# Nanobody variants against ribosomal protein mL53

The nanobody covered a surface of mL53, a protein of the large mitochondrial ribosomal subunit, made up of one face of a helix, the neighbouring strands and their loops.

Target sequence: MAASAAQVVLKTVKSISVRFCPFESNVRATREFLYAVSSSRARSSNINCDVTVDVKHDKSEPVINIIFGDGDRLVMKGAHLTTGEMLSAFNSRCIAKNQKVEEGTKK

Starting nanobody: ELQLVESGGGLVQAGGSLTVSCAASGFTISDIEMGWSRQAPGKERELVAAIEPSGSTFYADTVKGRFTISRDNAKNTLYLQMNSLKPEDTAMYYCAAFRVTKTPFIIRTKVYWGQGTQVTVSG

Predicted complex (target, then binder):
């Protein structure tokens, strides 16, 4: 399975916080996820989505914390997930929430 | 051009001391995360010490109490003071910097590594 940066839509996303230890070896997937959600295409889909990077040095594993516009929360532990797995989990939730928003807006 | 150039490595006897330094050019080190990592032959690279823009420091348990990371912002240079050296401290020591560039249209992160300076502890 290959989710790509071109498929990232942030319409239903309020904020994305990426916390990691940048000098450790377990951060590649987390940095790649960050690049995917911070690309110009992704950001143009919702300019109000706040994307932040929080740097640690305590050897803690990478953590991605996502807050959606509906208040729901997704937490991904980056040391055990590939980039594709992270994007798949993220994109599937975005798609589901976008369908819910469209249904509500059409009322 | 962002560059990191390490120096000060060498051969030292067990129990001795050595300071390695890392001259940075093309950016100001006071505003970014910096650190020292090391890699011994056949081993994975490990973070030895890091310093935040605030001055807060971190040390690996294997070097805590023996190594001190510091920087001189006026000289744009990062240091690692290594005391009570042991043969297991033998490694290539790399200076690293982590930069975040944030614009309205993109967040870009990059880790910069120097070419390394060899520290050999005989003993």

Every structure and outcome here came from computation, and no affinity was measured. Residues are numbered sequentially along each chain, without an antibody numbering scheme.

On the target, the helical stretch ran from R31 to R43, the strands presented F20, V51, V53 and V55, and the loops carried P22, F23 and H57. Binder residues E33, L47, A96, F98, V111 and W113 surrounded target F23. Each design was made from, and compared with, the best one so far, called the template.

## E33T+I107Y

Binder E33, in CDR1, lay against target F23 and V55 and hydrogen-bonded to H57. I107, in CDR3, touched target S38 and V51, with a backbone hydrogen bond to S38. Predicted binding was diminished by the pair. The variant could not be placed reliably, and neither mutation could be blamed alone.

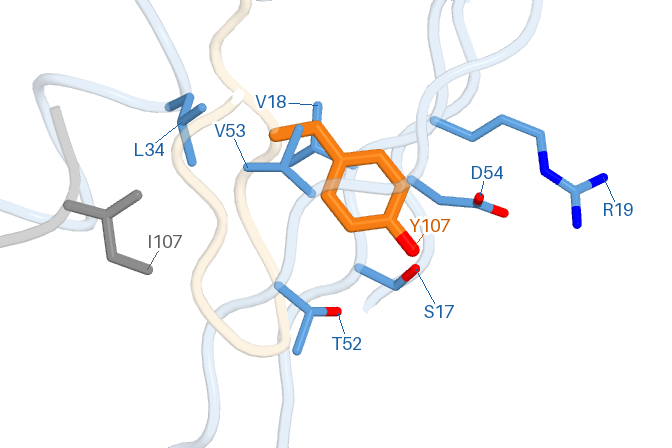
I107Y laid onto the template's pose near target V18, L34 and V53, with the old side chain gray, the new one orange and target residues blue. These views use one predicted model apiece and draw its polar contacts as dashes; only those that persist from model to model count as bonds in the text.

## F105R

F105, in CDR3, only grazed target S38, S39, S40 and R43. With arginine there, the binder was predicted to bind much as before. R105 stayed equally peripheral, which probably explained the tolerance, although binder T109 lost its backbone hydrogen bond to target R31.

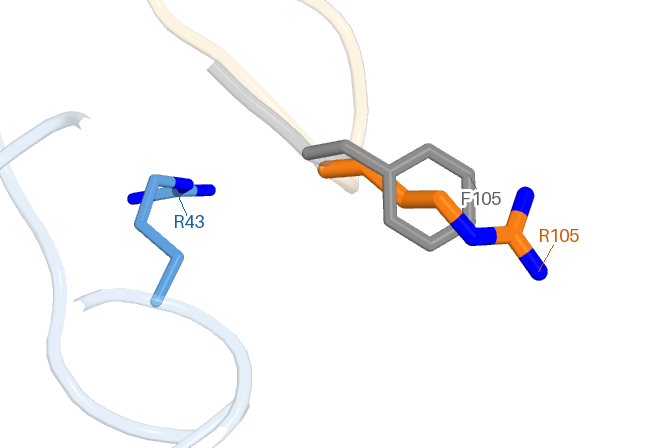
F105R beside target R43.

## F98H+P104G

In CDR3, F98 rested on target F20, P22, F23, V53 and V55, while the P104 backbone hydrogen-bonded to target R43. The short version: likely worse binding. No dependable pose emerged. Polar histidine may have suited the hydrophobic patch poorly, or glycine may have loosened the loop.

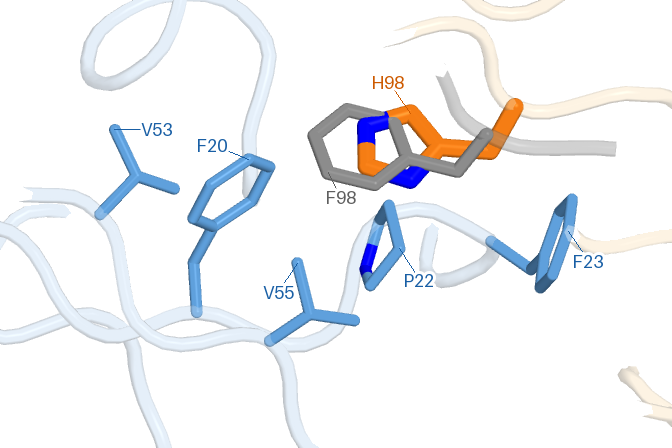
F98H among target F20, P22, F23, V53 and V55.

## E33N+T109W

Binder E33 contacted target F23, V55 and H57, and T109, in CDR3, hydrogen-bonded to target R31 through both backbone and side chain. Modelled binding was essentially unaffected, so the template stayed.

N33 kept the glutamate's contacts, whereas W109 traded the hydrogen bonds for packing against target R31, L34 and Y35. Binder L47 also reached target E24, and binder D61 formed a salt bridge with target K59. Gains and losses may have cancelled.

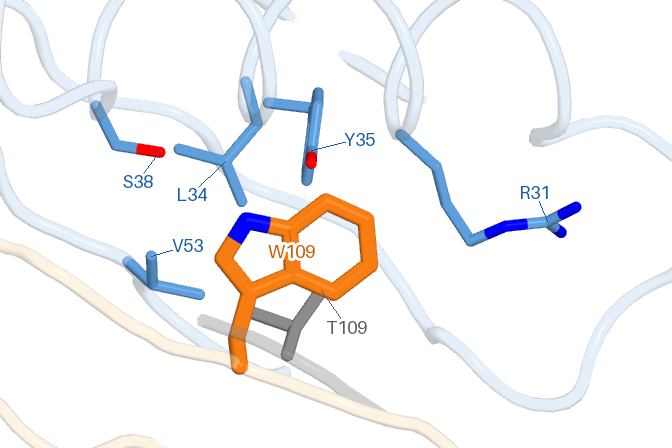
T109W near target R31, L34 and Y35.

## E33D+V111T

Binder E33 and CDR3 residue V111 both touched target F23, with E33 also meeting V55 and H57. The binder was now predicted to bind more readily, and this design became the template.

The shorter D33 left F23 and settled against V55 and H57, keeping the H57 hydrogen bond. T111 stayed on F23 and added a hydrogen bond to target R31, while binder T109 lost its backbone bond there. Either mutation could have supplied the gain.

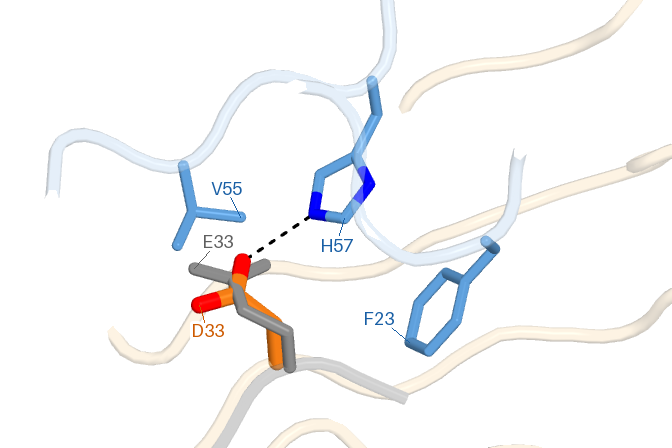
E33D with target F23, V55 and H57.

## T103Q

T103, in CDR3, had only a marginal contact with target R43. In brief, the prediction was weaker binding. Q103 found no lasting partner, binder T111 lost its hydrogen bond to target R31, and binder F105 moved against target I47. The cost may have come indirectly, through the shape of the loop.

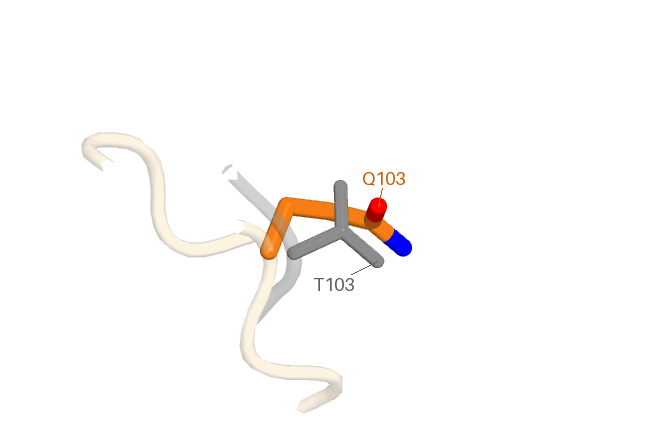
T103Q, with no target residue close enough to draw.

## K102L

K102, in CDR3, formed a salt bridge with target D50 and a hydrogen bond to the V51 backbone. Computed binding was diminished by the mutation. Leucine's side chain could make neither interaction and held no steady contact. Binder I106 also left target S40, and binder I107 lost a backbone hydrogen bond with target S38, suggesting that lysine had tethered this template's loop.

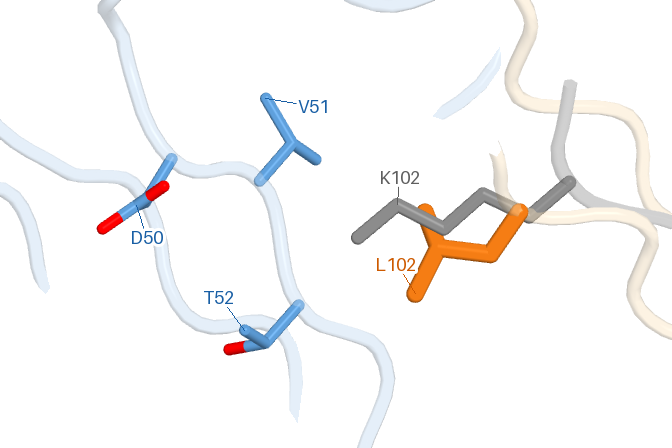
K102L beside target D50, V51 and T52.

## D33M+A97F

Binder D33 sat against target V55 and hydrogen-bonded to H57, while A97, in CDR3, scarcely reached target F23. The variant was predicted to bind far less readily, and its placement was uncertain. Losing a polar contact and adding bulk at the base of CDR3 were both plausible causes.

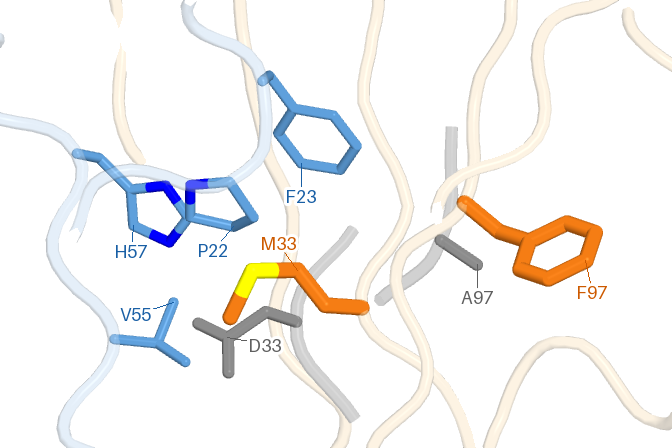
D33M+A97F near target P22, F23, V55 and H57.

## I106P

I106, in CDR3, leaned on target S40 in the template. The short version: likely far better binding, and the mutation was carried forward.

P106 lay against target Y35. Binder F105 now engaged target R43, binder I107 reached target L34, and binder T109 recovered its backbone hydrogen bond to target R31. Meanwhile, binder K102 lost its bonds to target D50 and V51, as did binder P104 to target R43. Proline restricts the backbone, and it may have favored a loop shape whose fit along the helix outweighed those losses.

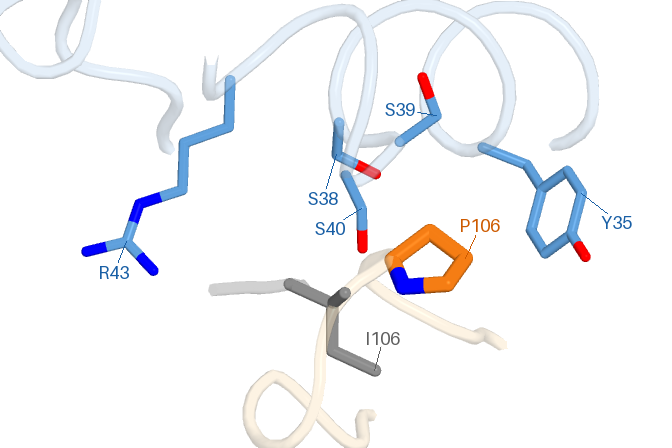
I106P with target Y35, S38, S39, S40 and R43.

## F98W+I107Y

Binder F98 covered target F20, P22, F23 and V55, and binder I107 fitted against target L34, S38 and V51. Predicted binding was greatly diminished by the pair. No reliable pose was obtained. Either larger side chain may have overfilled its site.

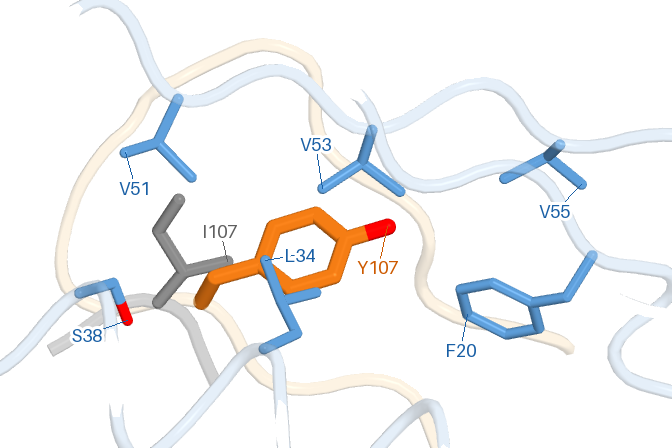
I107Y laid onto the template's pose near target L34, S38 and V51.

## F98M+P106N

Binder F98 occupied the same hydrophobic patch, and P106 rested on target Y35. This binder was expected to bind much less readily.

M98 kept target F20, P22 and F23 but lost V55, and N106 merely brushed target S38 and R43. Binder F58, F105 and I107 lost their packing against target D58, R43 and L34, respectively. The last two contacts had arrived with proline, so its removal probably mattered, though methionine may have contributed.

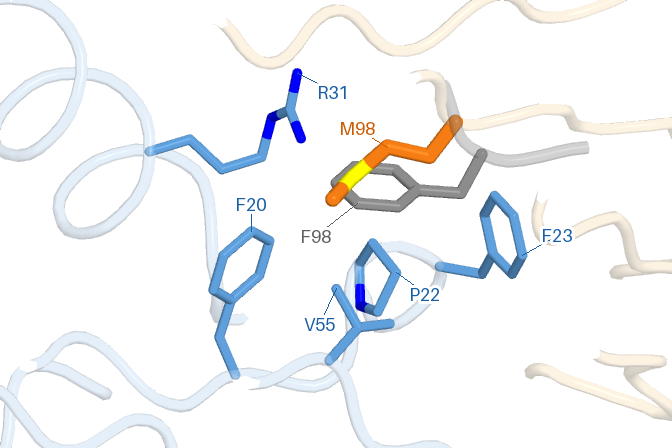
F98M among target F20, P22, F23, R31 and V55.

## D33L

Binder D33 touched target V55 and H57, hydrogen-bonding to the latter. Put briefly, binding was predicted to worsen. L33 contacted target P22, F23 and H57, but its side chain could not hydrogen-bond. Binder E52 picked up a bond to H57, apparently without making up for the lost polar group.

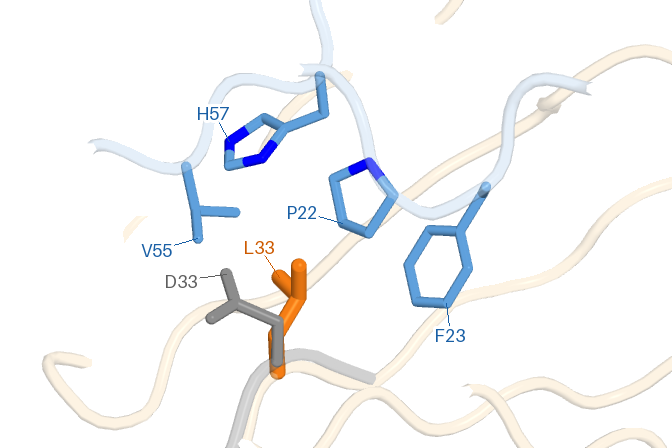
D33L near target P22, F23, V55 and H57.

## A50Y

A50, in CDR2, sat against target H57. Modelled binding was sharply diminished by tyrosine. The complex could not be modelled with confidence, perhaps because the ring did not fit where a methyl group had.

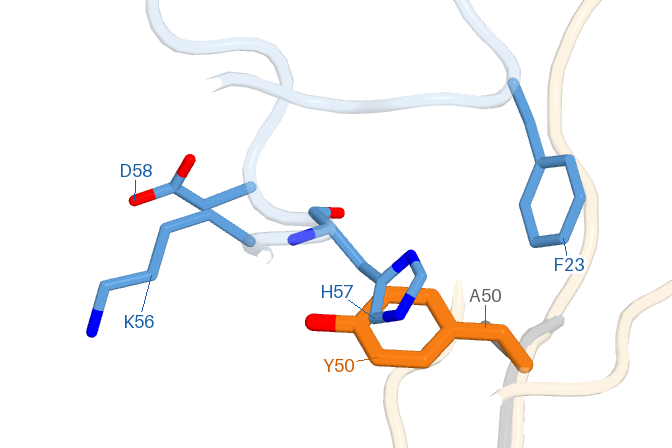
A50Y laid onto the template's pose near target F23, K56, H57 and D58.

## A50N+R108F

Binder A50 met target H57, while R108, in CDR3, only skimmed target Y35. The binder was now predicted to bind far less readily, with no trustworthy pose. Crowding at position 50 would agree with A50Y, but an effect of R108F could not be excluded.

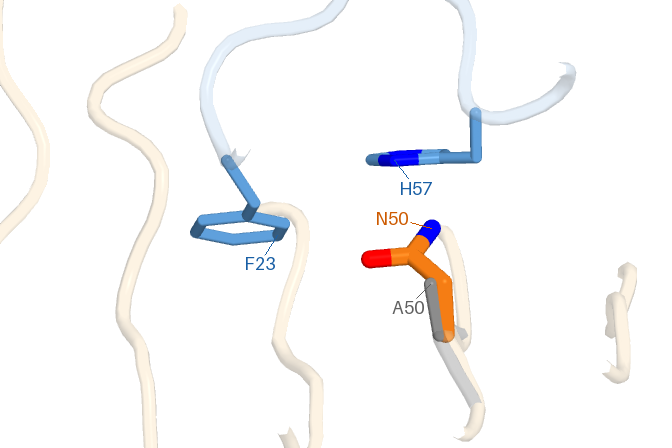
A50N laid onto the template's pose beside target F23 and H57.

## K110Y+T111V

In CDR3, K110 lightly touched target R31, while T111 hydrogen-bonded to R31 and contacted target F23. The short version: likely better binding, and this design became the template.

Y110 remained marginal to R31. The restored V111 kept F23 without the hydrogen bond, and binder F58 lost contact with target D58. These contacts did not explain the gain, and neither mutation was tried alone.

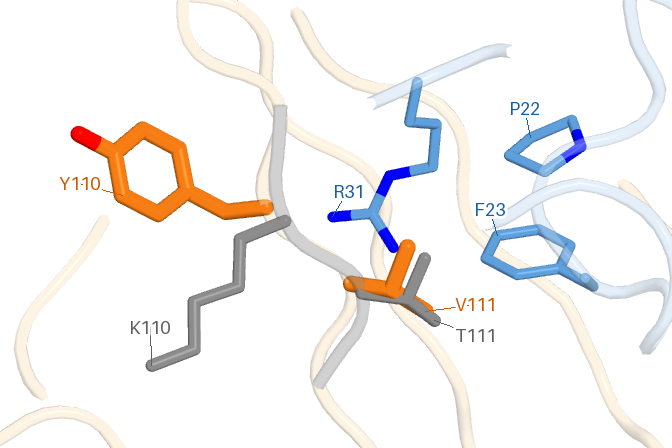
K110Y+T111V near target P22, F23 and R31.

## A97V

Binder A97 made only glancing contact with target F23. Predicted binding was greatly diminished by valine, and no reliable pose remained. As the design containing A97F also fared badly, this position may have had little room for anything larger than alanine.

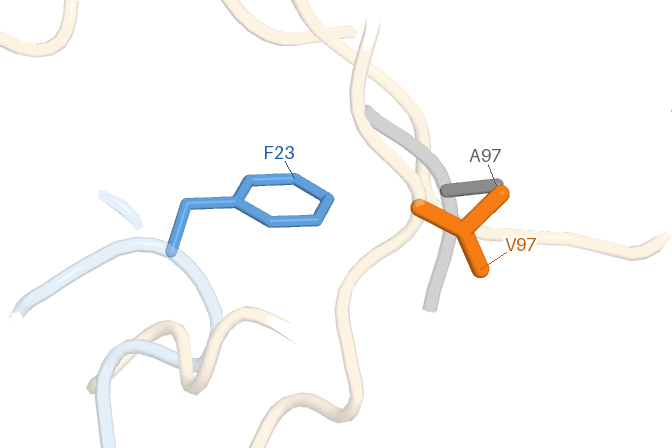
A97V laid onto the template's pose beside target F23.

## The final design and what mL53 favored

The best design was the template produced by K110Y+T111V. It differed from the start by E33D+I106P+K110Y and was predicted to bind far better, with a confidently modelled interface.

Final nanobody: ELQLVESGGGLVQAGGSLTVSCAASGFTISDIDMGWSRQAPGKERELVAAIEPSGSTFYADTVKGRFTISRDNAKNTLYLQMNSLKPEDTAMYYCAAFRVTKTPFPIRTYVYWGQGTQVTVSG

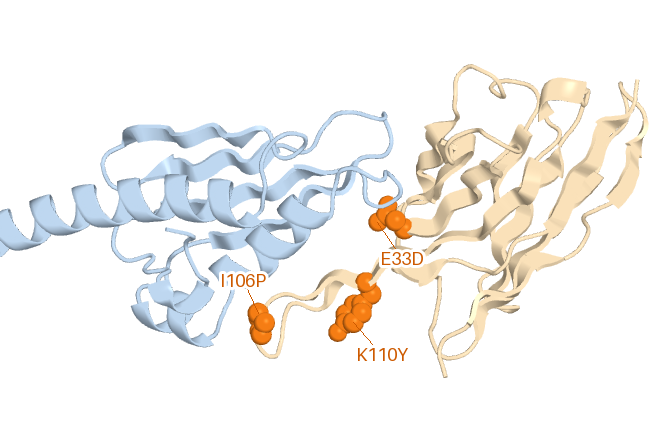
The final complex, with the target pale blue, the binder pale orange and side chains that differ from the start as orange spheres.

The predictions favored hydrophobic cover for target F23, supplied by binder L47, A96, F98, V111 and W113. F98 also spanned target F20, P22 and V55. Every design replacing it fared worse, although each carried a second mutation. At target H57, the preferred arrangement was a short hydrogen-bonding side chain at binder position 33 and alanine at 50, alongside F58.

Along the helix, proline at binder position 106 gave the clearest predicted gain. In the final model it lay on target Y35 and S38, with binder F105 on target R43, aliphatic I107 on L34, S38 and V51, R108 on Y35, and T109 hydrogen-bonded to R31.

The predictions argued against extra bulk at binder positions 50 and 97, a hydrophobic residue at 33 and, less certainly, tyrosine at 107. They also favored keeping K102 and T103, though both were tested only before P106 was introduced.